# Shaping a nanobody interface with zebrafish Band 4.1-like protein 4

Target, from Danio rerio Band 4.1-like protein 4 (epb41l4a): FYCEVLLLDESKLILTTQQQGIKKSTRGSVVLDYVFSHVNLAETEYFGVRYCDRSHQTFWLDPSKTLAEHKDLIATGPPYTLYFGVKFYAEDPGKLKEEITRYQFFLQVKQDVLQGRLPCAFNISAQLAALAIQSELGDYDPYKHTAGYVSEYRFVPDQKEDLEDSIEQIHKTLLGQVPAEAENNYLAIAKTLEMYGVDLHPVFGEKQAEYFLGLTPVGVVVYKNKTQVGKYFWPRITKVYFKETQFELRVLGRDCNETSFFFDAASKTACKNLWKCCVEHHTFFRMPE

Starting nanobody (VHH): ELQLVESGGGLVQAGGSLTVSCAASGFTFSDYAMGWSRQAPGKERELVAMITSELGTSYADTVEGRFTISRDNAKNTLYLQMNSLKPEDTAMYYCVAGVDGTYTIHPEEYDYWGQGTQVTVSG

In silico complex, binder last:
Amino acid sequence: FYCEVLLLDESKLILTTQQQGIKKSTRGSVVLDYVFSHVNLAETEYFGVRYCDRSHQTFWLDPSKTLAEHKDLIATGPPYTLYFGVKFYAEDPGKLKEEITRYQFFLQVKQDVLQGRLPCAFNISAQLAALAIQSELGDYDPYKHTAGYVSEYRFVPDQKEDLEDSIEQIHKTLLGQVPAEAENNYLAIAKTLEMYGVDLHPVFGEKQAEYFLGLTPVGVVVYKNKTQVGKYFWPRITKVYFKETQFELRVLGRDCNETSFFFDAASKTACKNLWKCCVEHHTFFRMPE
Amino acid sequence: ELQLVESGGGLVQAGGSLTVSCAASGFTFSDYAMGWSRQAPGKERELVAMITSELGTSYADTVEGRFTISRDNAKNTLYLQMNSLKPEDTAMYYCVAGVDGTYTIHPEEYDYWGQGTQVTVSG
């Protein structure tokens, strides 16, 4: 067994049978514990490890199953590639108890912005990038930070010179913010963005109409043509069910009546994965606090 | 073929502790959410704890902070650790399983139940 775990700081953790005793009979929790220990996490409940199948679909490594039971992972290697990341995005990352946890959230959300998963307007992009530079470089210093220094770093998918000029001007205003403070301020802004912490799953409604279901920190959001058309908070969701390719979400209305919404996934595998992710989110986020 | 068998019930004094367990067979235990439901004489069934396949847990308000659900997938066994027991916790405790893809807050909507184990809290 040979795998590379890609971490959020772009480093790798190599796990092998020879070094760690990891086999196909090893449970996912053992792999997760190696990763969590390596990054010094105590607040591990927010994090997981992902893999991609041959069809480029992503799945979370199940801590309760053996590696051999992850058939879509096993089909991809050896070698295997795993991706450490945030699984459950805290609604308020500022309430996370440990700085190392907030740092990992910062790295994840910075990656989400860079990869286009977390769209943000020009002004917000400039503020976020300036906070990221403050964390990485510290205070603006005219002897170190010569003209064009921002262009050496990537913060957003389409980073043009006018944005880079804005980033520099804002960086100059952040004098005295230590890295942890800048990272917390980054998260405080990012948590307010519409797509913060949204796990998108493609589904179909009546007449094969295309939708996405977003699993979010607050509930399930239904998207059509990139527009929110429904939002169901976790405490109001009373049943999550699947059979074959059909997914059912049942919600409690203000009139105390329960209404079911039905969607089809593209395959049985996609449906079971949607169901599993939804159940895990509901359990994690349903309880207040 | 599918079997859920509870054990570990008994008589305990108020303030005491007890662990009940559920041995599962006939399905892929690690794939599904599992739970504990209870029924006191003359009362409706109550879903007291759930644990997901990925070890997420939830509890009824009546037991939160006192009960802990866990699972050992190597042994196909579900556990409920009950601490600070009260006479109101006296009930038949049932293991329930969402093997058919069911995840619901309503205990009566689960189709797969064990025979139960009696917990009696004297006080």

The site combines a target strand, T238 to F242, with a helical stretch from K272 to R286 and a loop carrying D62, S64 and K65. The nanobody's CDR3 pairs with the strand through backbone hydrogen bonds, while its CDR2 lies against the helix and loop. Numbering is sequential along each chain and follows no antibody scheme.

Every verdict on binding comes from a prediction, with structures and outcomes alike computed rather than measured. Each round makes one substitution in the template, the best design so far.

## CDR3 and the flank of CDR2

Problem: What happens when G101A adds a methyl group to CDR3?

Solution: Predicted binding is greatly reduced. In the template, the backbone of G101 hydrogen-bonds to the target's F242 backbone and to W275, whereas the alanine variant cannot be placed reliably. This close approach may need glycine's small size or its backbone freedom. G101 stays.

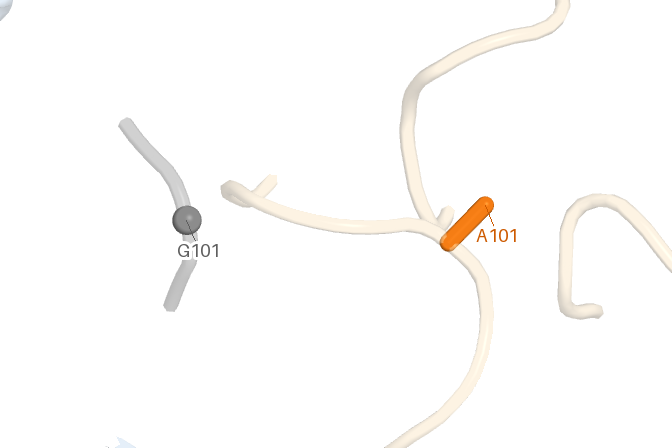
G101A, with the old binder laid onto the new pose, the old side chain gray and the new one orange; target residues, blue in close-ups, are too distant to be drawn here. In every panel, a dashed line is a polar contact in that particular model; only those that persist from model to model count as bonds in the text.

Problem: How does S58K, a positive charge in CDR2, fare?

Solution: It brings a large predicted loss and is dropped. S58 only grazes the target's T283 and R286, and with lysine the modelled complex becomes uncertain. Repulsion from R286 is a plausible cause, though there is no dependable structure to show it.

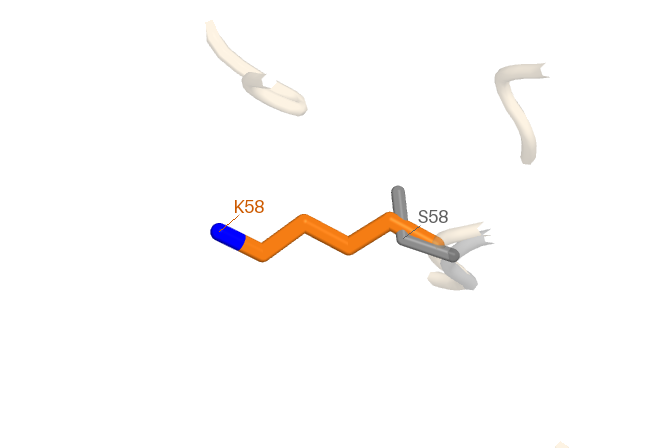
S58K, with the old binder overlaid on the new pose and no target residue near enough to draw.

Problem: What follows from Y103L, which trades a CDR3 ring for a branched chain?

Solution: The substitution is computed to be strongly unfavorable. Y103 pairs its backbone with the target's V240, rests against V240, V279 and H282, and hydrogen-bonds to H282 and T283. Leucine yields no trustworthy arrangement, probably because it lacks the ring and hydroxyl that link strand to helix. The template keeps tyrosine.

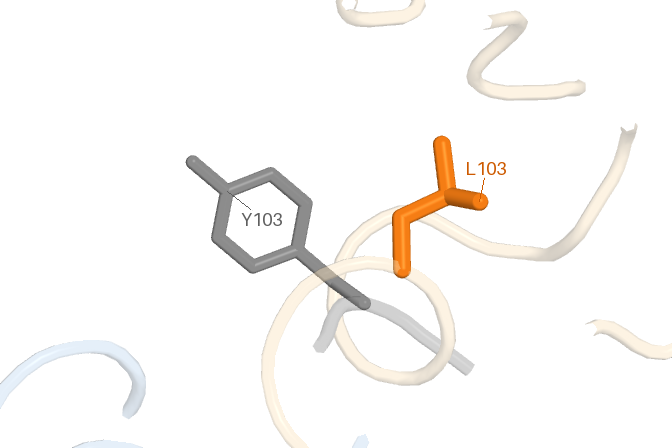
Y103L, with the old binder superimposed on the new pose and no target residue within drawing range.

Problem: What does a negative charge do in CDR2, with S58D?

Solution: Predicted binding falls sharply, so serine remains. Where serine made only glancing contact, aspartate forms a salt bridge with the target's R286. However, the nanobody shifts: its E54 takes over the salt bridges from its D31 to target K65 and K272, and its T52 leaves target V279. An attractive charge pair apparently need not repay the rearrangement that comes with it.

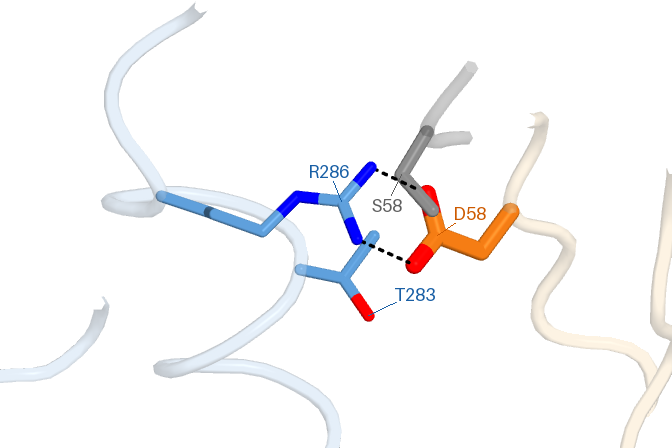
S58D beside target residues T283 and R286.

Problem: How does CDR3 respond to the added bulk of T104W?

Solution: The result is a large predicted loss, and T104 is retained. Threonine hydrogen-bonds to the target's T238 backbone and lies against K239, while the tryptophan variant finds no convincing fit. The large ring likely sacrifices that bond and crowds the paired strands.

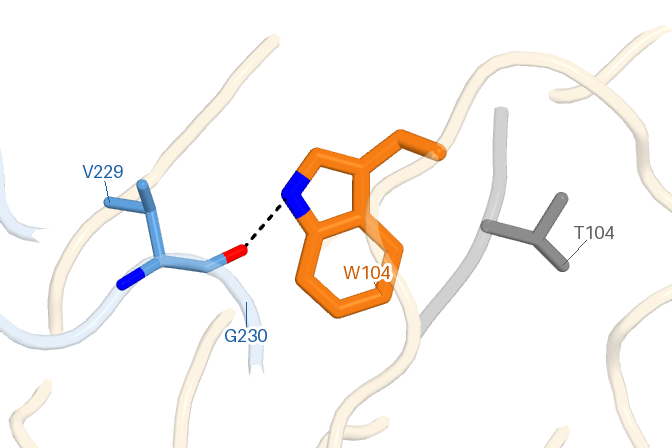
T104W, with the old binder laid onto the new pose, and target residues V229 and G230.

Problem: What comes of a hydrophobic side chain in CDR2, with S58L?

Solution: Predicted binding is improved, and S58L enters the template. Leucine settles against the target's R286, which serine hardly reached, and the nanobody's Y103 exchanges its hydrogen bond to target T283 for packing. Since both charged replacements fare badly, this position seems to prefer an uncharged group that can lie along arginine's hydrocarbon stem.

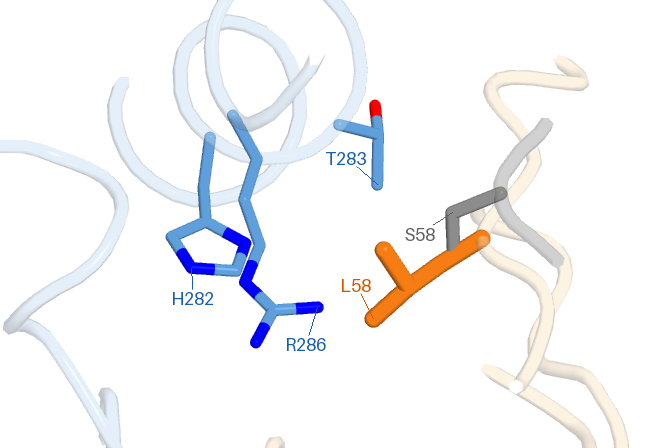
S58L with target residues H282, T283 and R286.

Problem: What is the effect of T102N, an exchange of polar residues in CDR3?

Solution: It is computed to be highly unfavorable and is set aside. T102 merely brushes the target's V240 and Y241, yet the asparagine variant has no reliable placement. Those light contacts do not explain the loss; threonine's branching may help hold the backbone extended.

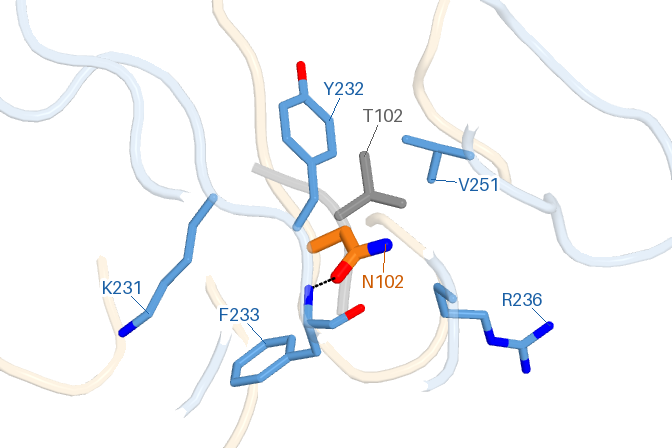
T102N, with the old binder overlaid on the new pose, and target residues K231, Y232, F233, R236 and V251.

## Along the target's helix

Problem: What changes when T52M lengthens a CDR2 side chain?

Solution: Predicted binding is essentially unchanged, so T52 stays. Threonine contacts the target's V279, E280 and T283 and hydrogen-bonds to E280. Methionine gives up that bond but spreads over W275, K276, V279 and E280, while the nanobody's S53 loses its hydrogen bond to target S64. The broader packing may roughly offset the lost polar contacts.

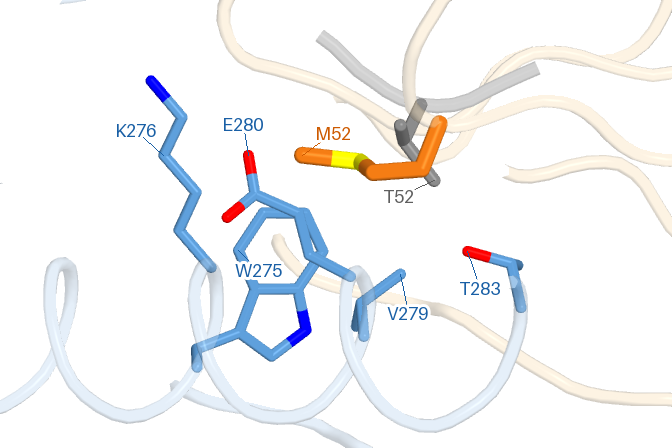
T52M among target residues W275, K276, V279, E280 and T283.

Problem: Does the extra methylene of D100E matter in CDR3?

Solution: It gives a predicted gain and is carried forward. Aspartate only skims the target's Y241 and F242, whereas glutamate lies against F242 and reaches K272 for a salt bridge. The nanobody also shifts, with its D31 losing salt bridges to target K65 and K272 and its E54 gaining one to K65. The longer reach probably helps, though the repositioning may contribute.

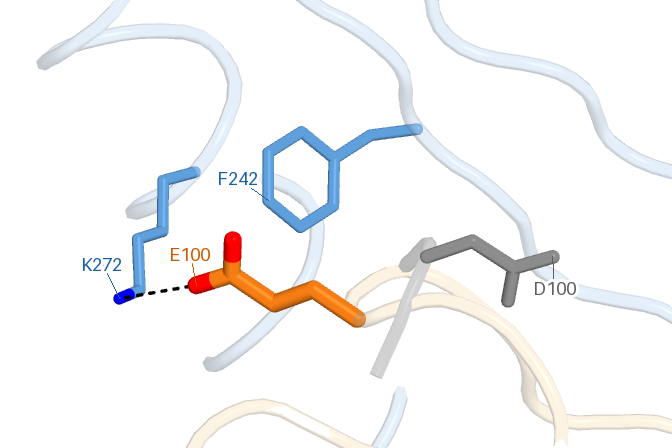
D100E with target residues F242 and K272.

Problem: What happens when E54N puts a shorter, neutral side chain in CDR2?

Solution: The substitution is computed to be about neutral, and the template keeps E54. Glutamate forms salt bridges with the target's K65, K272 and K276, but also sits near the target's negative D62. Asparagine stays against K276 and hydrogen-bonds to its backbone. That bond and the relief from repulsion may balance the missing salt bridges.

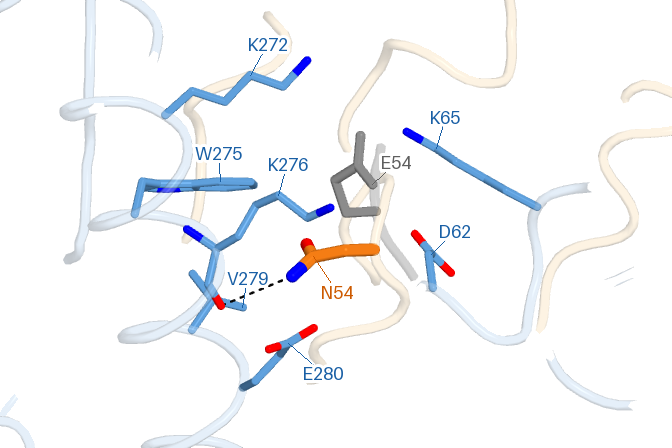
E54N with target residues including D62, K65, K272 and K276.

Problem: How does G56S, which gives a CDR2 glycine a small side chain, turn out?

Solution: There is a slight predicted gain, and S56 joins the template. Glycine lightly touches the target's V279, and serine extends that faint contact to E280 and T283. No distinct new bond accounts for the difference.

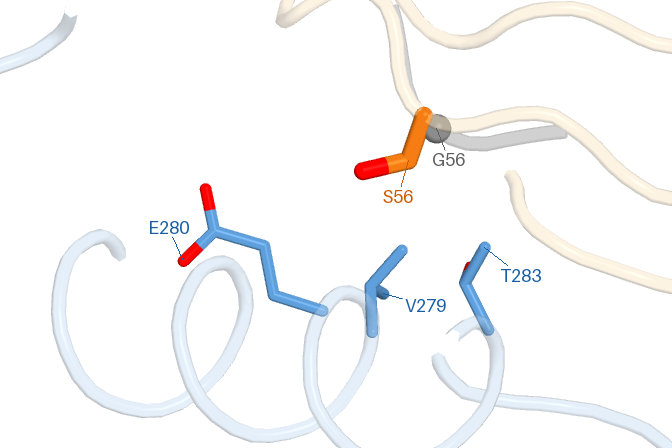
G56S near target residues V279, E280 and T283.

## The target's aromatic strand residues and nearby lysines

Problem: What does an aromatic ring bring to CDR3 in T102Y?

Solution: Predicted binding is reduced, so threonine remains. Tyrosine presses against the target's Y241, which threonine only grazed. In exchange, the nanobody's V99 loses contact with Y241, its T104 loses the hydrogen bond to target T238, and its H106 no longer nestles against target E258. Together with T102N, this suggests that threonine supports the fit of the surrounding loop.

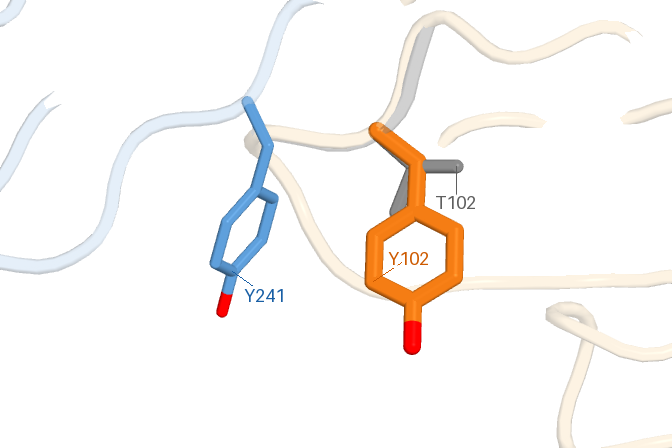
T102Y beside target residue Y241.

Problem: What results when E100Q removes a CDR3 charge but keeps the length?

Solution: Predicted binding holds about level, and E100 stays. Glutamine loses the salt bridge to the target's K272 and makes only light contact with F242, K272 and W275. Because glutamine matches glutamate, which outperforms aspartate, length appears to matter more than charge here.

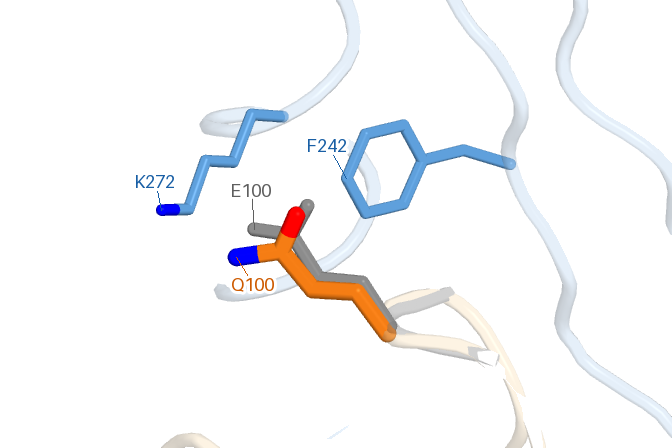
E100Q with target residues F242 and K272.

Problem: What results when E54D shortens a CDR2 side chain but keeps the charge?

Solution: This round gives a predicted loss, leaving E54 in place. Aspartate still touches the target's K276 but loses glutamate's salt bridges to K65, K272 and K276, and it remains close to target D62. Unlike the similarly short asparagine, it seems to bear the repulsion with little attraction in return.

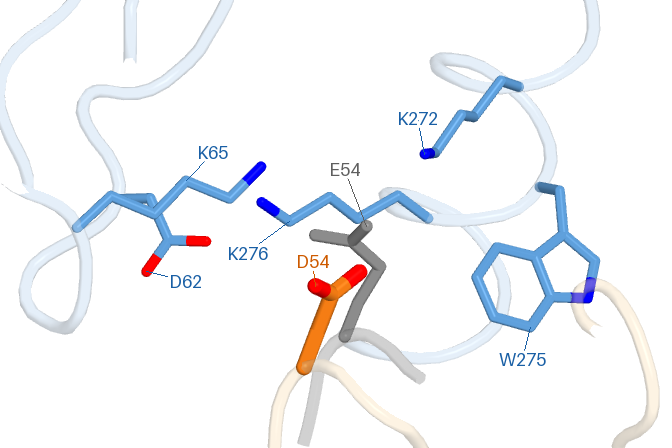
E54D with target residues D62, K65, K272, W275 and K276.

## The whole interface

The best design carries G56S, S58L and D100E, and its predicted binding is greatly improved over the start. Its interface is modelled with confidence. The target's R286 is now held by the nanobody's Y59 backbone and framework D61, and L58 is no longer a prominent contact.

Final nanobody: ELQLVESGGGLVQAGGSLTVSCAASGFTFSDYAMGWSRQAPGKERELVAMITSELSTLYADTVEGRFTISRDNAKNTLYLQMNSLKPEDTAMYYCVAGVEGTYTIHPEEYDYWGQGTQVTVSG

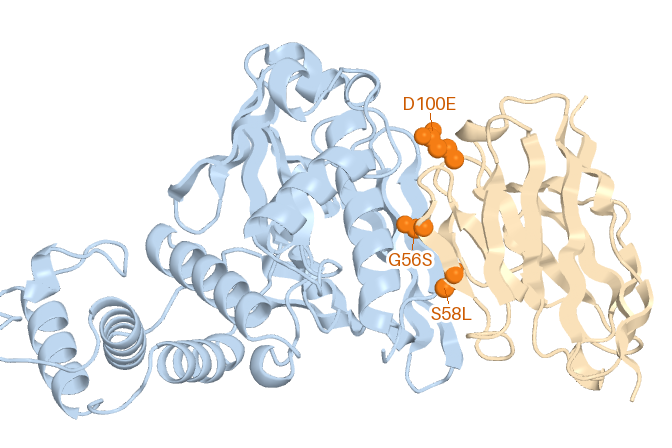
The final complex, with the target pale blue, the binder pale orange and the side chains that differ from the start as orange spheres.

The predictions favor a CDR3 that pairs with the target's T238 to F242 strand through the backbones of G101, Y103 and I105. They favor glycine at binder position 101, threonine at 102 and 104, and tyrosine at 103 to span strand and helix. The binder's H106 and E109 add polar contacts with target E258 and R250, although neither is varied here.

Toward the helix, the predictions prefer the reach of glutamate or glutamine at binder position 100, leucine at 58 and, slightly, serine at 56. Position 54 accepts a long acid or neutral asparagine, and 52 accepts threonine or methionine. They argue against lysine or aspartate at 58, a short acid at 54 or 100, and disturbing the CDR3 stretch from 101 to 104.